Designing a minibinder against YtxJ

The target is the bacillithiol system redox-active protein YtxJ from Haliscomenobacteraceae, or possibly one domain of it. Its site combines a partly hydrophobic N-terminal helix, a central helix, and neighboring loops and strands. The binder has 63 residues and meets this surface with two helices. All structures and binding effects described here are computed predictions, not measurements.

Target sequence: MGFLDNIFRQQNADIFPEWKILQTEDQLDALIQDSHAKPVVLFKHSIYCGISARIMHQLEKDWNFNNEELDFYYLDLITFRPISNKIASVTGVVHQSPQVILLQEGQVRYHTSHHMISVTGLREALERA

Starting binder: SAIEREIRALERELERMYRQGVLDDRAAQRGYSPAERMRRRDHFYVLKYRRRRLRILWRQENA

Co-folded model of the target and the binder:
Amino acid sequence: MGFLDNIFRQQNADIFPEWKILQTEDQLDALIQDSHAKPVVLFKHSIYCGISARIMHQLEKDWNFNNEELDFYYLDLITFRPISNKIASVTGVVHQSPQVILLQEGQVRYHTSHHMISVTGLREALERA
Amino acid sequence: SAIEREIRALERELERMYRQGVLDDRAAQRGYSPAERMRRRDHFYVLKYRRRRLRILWRQENA
């Protein structure tokens, strides 16, 4: 176990424990349908973007949703650019990085980007829907 | 592989920055302006999340 593994013990997981990874177009189709039963949030993240890193750290630090309240999907938009493009196409939300999109009942209920992304903002949006 | 080499390079840089106290706003960052300290902290997290993601990709290729 290396130096960083000792420091980042809880973050040696592939992704934040409460989050899911969006990696296929079939998953995207399925999660849009799943949004009829439970709210779904898509999080577009770039591993080269400082704002993306700041926002991701803030989301992980402040995270207070359980898996029964919503499904949260992380998208590596660099590796999975076709999925990022499909999200913009099917939702009509112009691509931004970083970006969150809240889906309920197959529809976009809320989206925001960059510095405006926060756990508080997501919770307020979820309560308004 | 190229992914493995990048992961190792990220690990070396992250360790170096951590030991320099980039996440600690006190004396380890003395001489940097507030904006420079913020940029250095942001850069640390960029490298951290890049490493985490590349490790996932490497595991998927070698599963």

Each variant carries one mutation and is compared with the baseline, the best design so far. Mutations always refer to the binder.

For I56→T, the prediction is weaker binding. I56, on the binder's second helix, rests against target D14. Threonine is smaller and more polar and may cover that spot less well, but the variant has no reliable docked structure to confirm this.

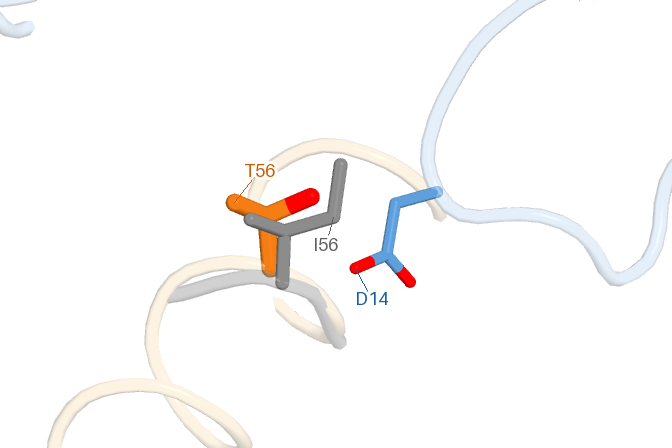
I56→T, overlaid on the baseline pose near target D14, with the old side chain gray, the new one orange and target residues blue. In every panel, a dashed line is a polar contact in that particular model; the text goes by what most predictions agree on, which may be fewer bonds.

Introduced into the same helix, V46→S lowers the predicted affinity. Valine touches target A53, a nonpolar contact that a small hydroxyl side chain would probably make poorly. The complex can no longer be modeled with confidence.

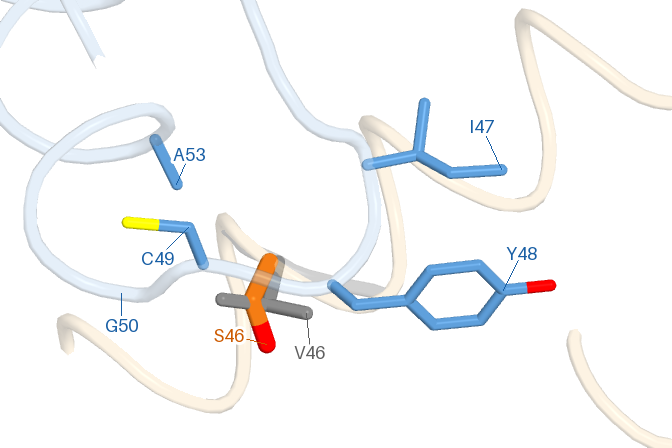
V46→S, overlaid on the baseline pose near target Y48, G50 and A53.

Modeling Y45→T suggests impaired binding. The tyrosine lies against A53 and H57 of the target's central helix and hydrogen-bonds to H57. Threonine keeps a hydroxyl but probably lacks the reach, and its placement is uncertain.

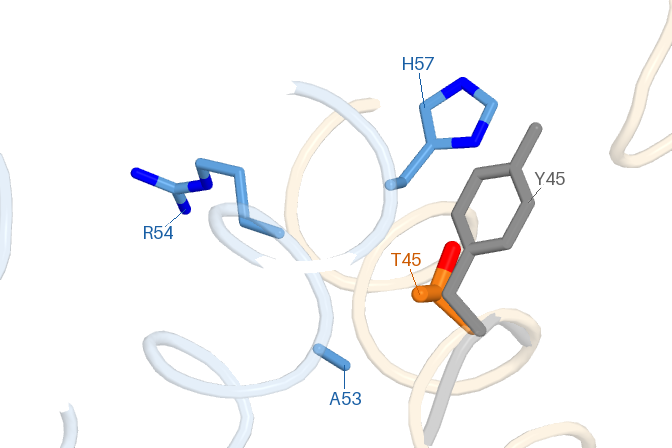
Y45→T, overlaid on the baseline pose near target A53, R54 and H57.

Y49→Q is flagged for a possible loss of affinity. Y49 spans target A53, M56, H57 and E60, with hydrogen bonds to E60 and the H57 backbone. Glutamine can form hydrogen bonds but lacks the broad ring, and no dependable pose emerges.

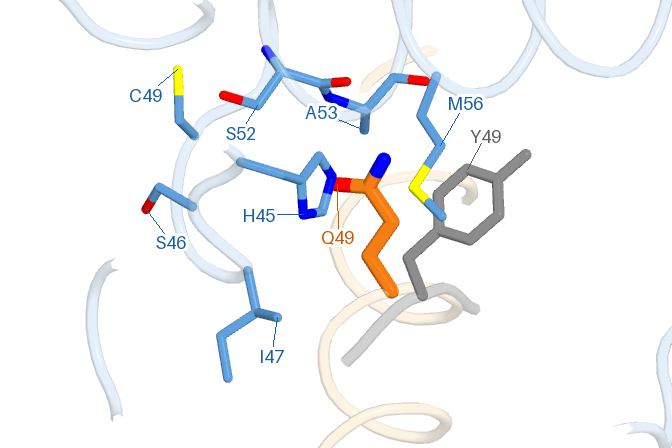
Y49→Q, overlaid on the baseline pose near target I47, A53 and M56.

With Y45→I, predicted affinity trails the baseline. Isoleucine offers target A53 and H57 a hydrophobic surface, yet the docking is again uncertain. Together with the threonine result, this suggests a need for tyrosine's ring, its hydrogen bond, or both.

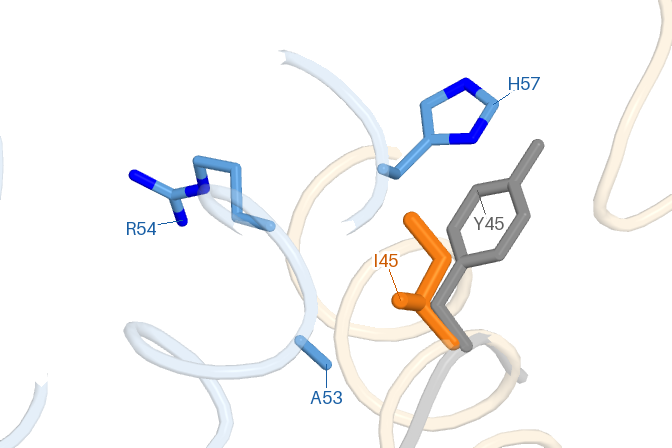
Y45→I, overlaid on the baseline pose near target A53, R54 and H57.

The computed call for Y49→F is that binding falls. Phenylalanine keeps the ring and removes only the hydroxyl, but gives no trustworthy pose. The polar tip that reaches target E60 therefore seems to matter too.

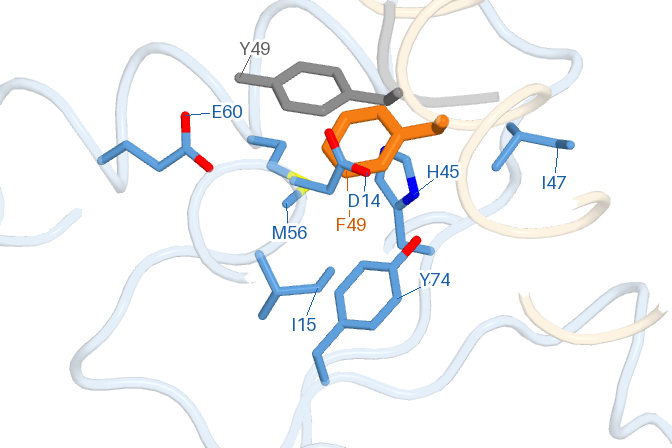
Y49→F, with target residues including I47, M56 and E60.

Placed in the first helix, L14→M improves the predicted affinity. Both leucine and methionine touch target L4, so the contacts do not readily explain the gain, though a longer, more flexible chain may fit this hydrophobic patch better. M14 joins the baseline.

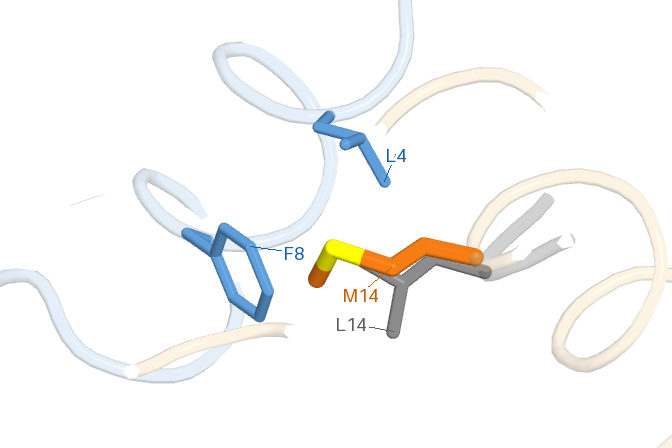
L14→M, with target L4 and F8.

In the model, R50→K, on the second helix, appears to leave binding unaffected. Lysine lies against target loop residues I47 and Y48 as arginine does, and binder Y49 picks up a contact with I47. Either long, basic side chain seems adequate, and the baseline keeps arginine.

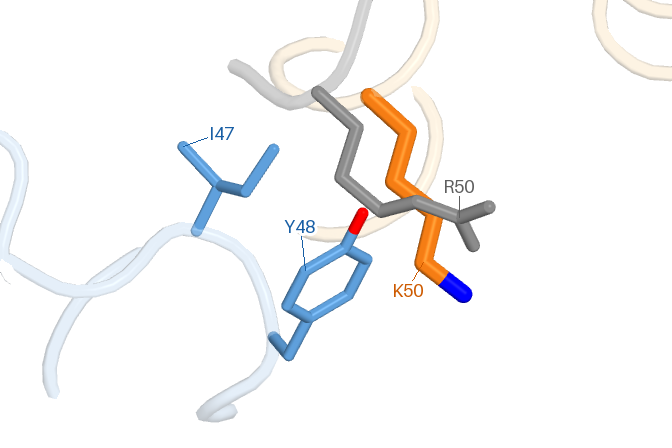
R50→K, with target I47 and Y48.

E15→K, on the first helix, registers as probably neutral for affinity. Both side chains touch target F3, presumably through their methylene groups, which would explain the indifference to charge. Binder L23 also gains a contact with target F8, but the mutation is not retained.

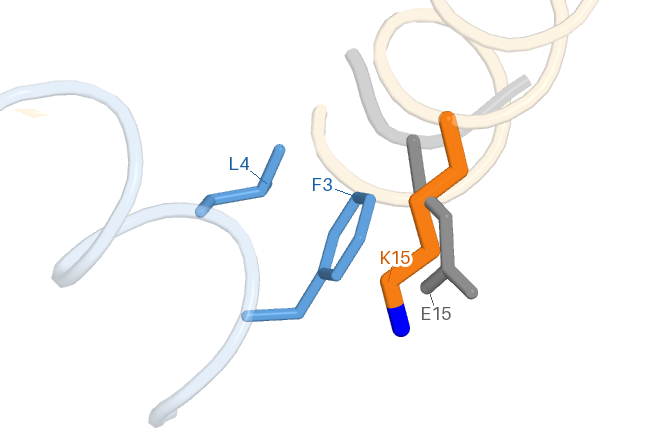
E15→K, with target F3 and L4.

The affinity predicted for Y49→N falls far below the baseline. Here tyrosine still covers target A53, M56, H57 and E60 and hydrogen-bonds to E60. Asparagine yields no credible pose, and the results at this position imply that neither an amide nor a bare ring replaces tyrosine.

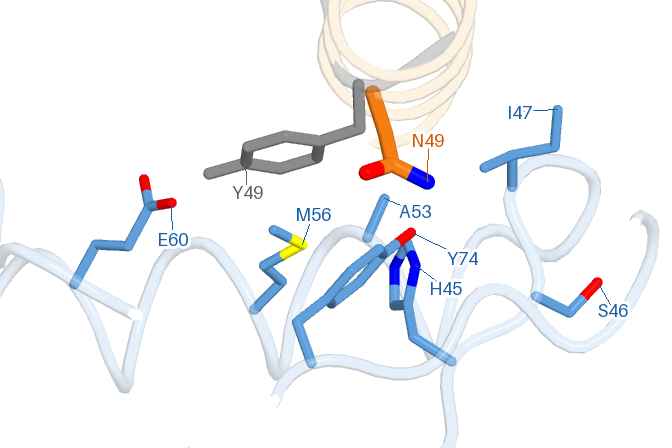
Y49→N, overlaid on the baseline pose near target A53, M56 and E60.

For V46→A, the forecast is sharply weaker binding. In this baseline, valine touches target Y48 as well as A53. Alanine is nonpolar but probably too small to bridge them, and the binder's position becomes uncertain.

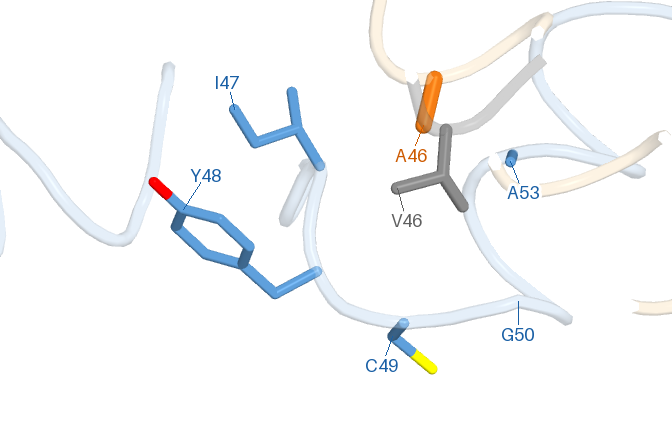
V46→A, with target Y48, G50 and A53.

Introduced now alongside M14, V46→S severely compromises the predicted affinity. Again no reliable complex results. Like alanine, serine lacks the branched hydrocarbon that valine presents to target Y48 and A53.

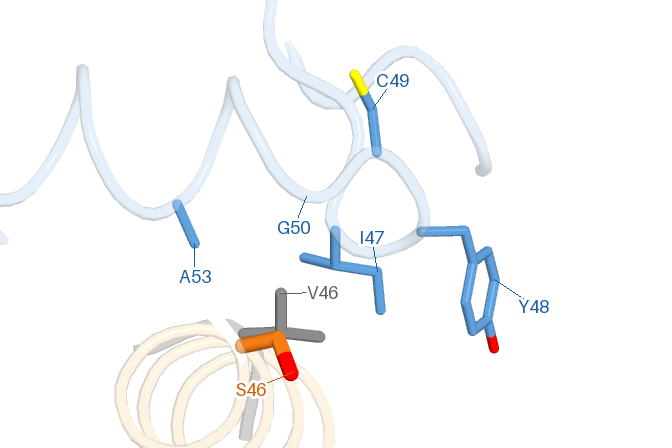
V46→S, with target I47, Y48 and A53.

When R52→K is modeled, it appears to enhance binding greatly. Arginine, on the second helix, forms a salt bridge with target E60. Lysine keeps that bridge and also lies against target W19, perhaps because its slimmer chain fits beside the indole ring. Elsewhere, binder L57 gains target I21 and binder R50 loses target I47. K52 is carried forward.

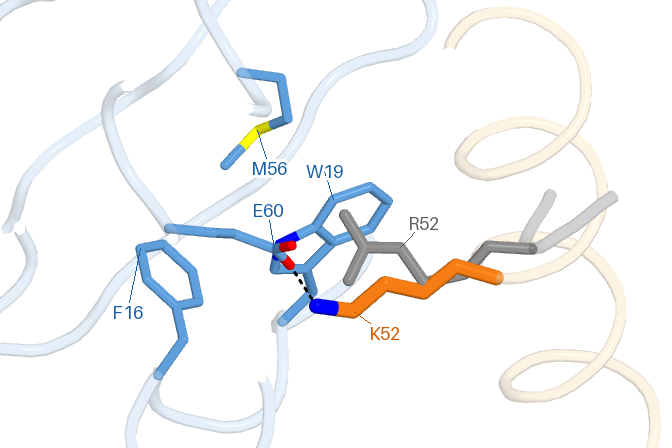
R52→K, with target F16, W19, M56 and E60.

K48→E is flagged for a large predicted loss of affinity. This second-helix lysine lies against target F8 and forms a salt bridge with target E60. Glutamate only grazes F8 and loses the bridge, and its charge likely repels E60. Binder M14, Y49 and K52 also lose contact with target F8, H57 and W19, respectively. New contacts from binder R50 to target I47, and from binder I56 and R59 to target D14, do not appear to compensate.

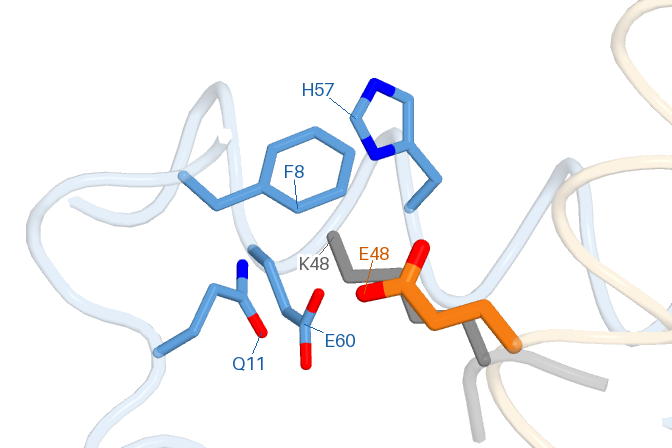
K48→E, with target F8, Q11, H57 and E60.

On the baseline containing K52, E15→K gives a computed affinity that is essentially unchanged. Lysine keeps the contact with target F3 and adds one with L4, to no evident benefit. Glutamate stays.

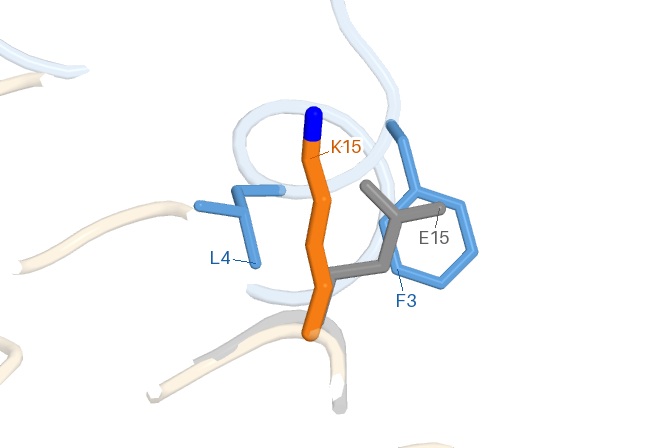
E15→K, with target F3 and L4.

The call for V46→Y is a steep drop in predicted binding. The variant cannot be docked convincingly, and the ring may be too large for valine's place against target Y48 and A53. Since smaller residues also fare poorly, this position appears to demand a close fit.

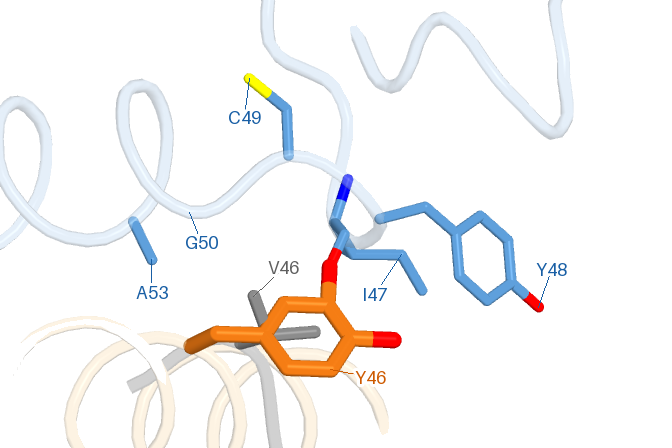
V46→Y, with target Y48, G50 and A53.

Substituted into the second helix, R53→H raises the predicted affinity. Arginine touches the target's strand residues Y74 and D76 and forms a salt bridge with D76. Histidine gives up the bridge, keeps both contacts and adds target I21, suggesting that a compact ring suits this partly hydrophobic surface. The gain comes even though binder R50 loses target Y48 and binder K52 loses its bridge to target E60. H53 is retained.

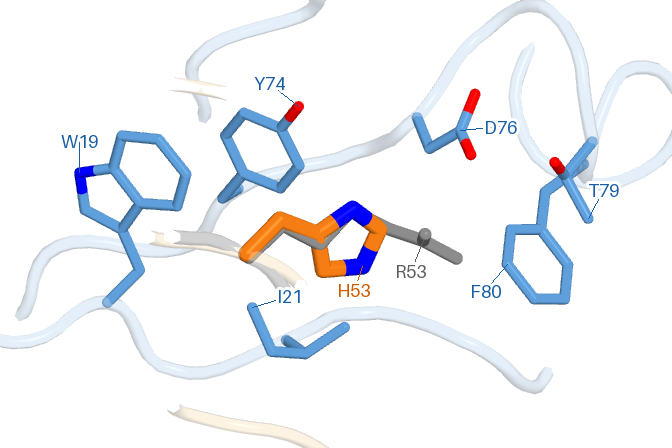
R53→H, with target residues including I21, Y74 and D76.

The best design overall combines L14→M, R52→K and R53→H. It is predicted to bind far better than the starting binder, and its interface is modeled with confidence.

Final binder: SAIEREIRALEREMERMYRQGVLDDRAAQRGYSPAERMRRRDHFYVLKYRRKHLRILWRQENA

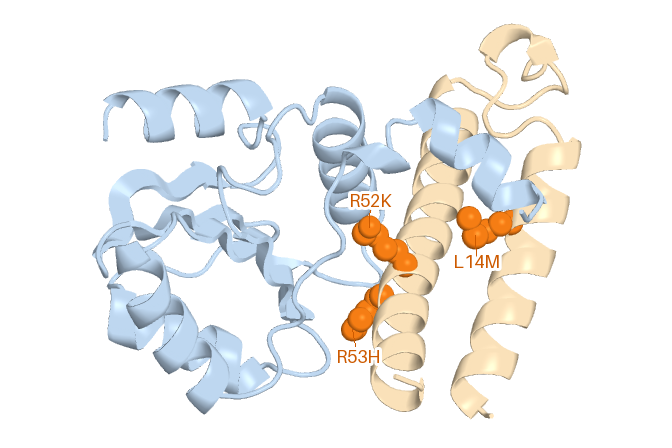
The final complex, with the target pale blue, the binder pale orange and side chains that differ from the start as orange spheres.

The predictions favor a binder whose second helix presents Y45, V46 and Y49 to the target's central helix. Tyrosine at 45 and 49 supplies both a packing surface and hydrogen bonds, to target H57 and E60 respectively, while valine at 46 fits against target Y48 and A53. Beside these, binder position 48 favors a long, positive side chain that reaches target F8 and E60.

Toward the target's loops and strands, lysine is preferred to arginine at binder position 52, where it finally touches target F16 and W19 and hydrogen-bonds to the P17 backbone. Histidine is preferred at 53, against target I21, Y74 and D76, and isoleucine at 56 ends up against target E18, W19 and I21. On the first helix, methionine at 14 covers target L4 and F8. Binder position 15 accepts either charge, and position 50 accepted either basic residue when tested. The changes predicted to weaken binding, and so to avoid, are replacing either of those tyrosines, shrinking or enlarging V46, placing an acid at 48, and putting threonine at 56.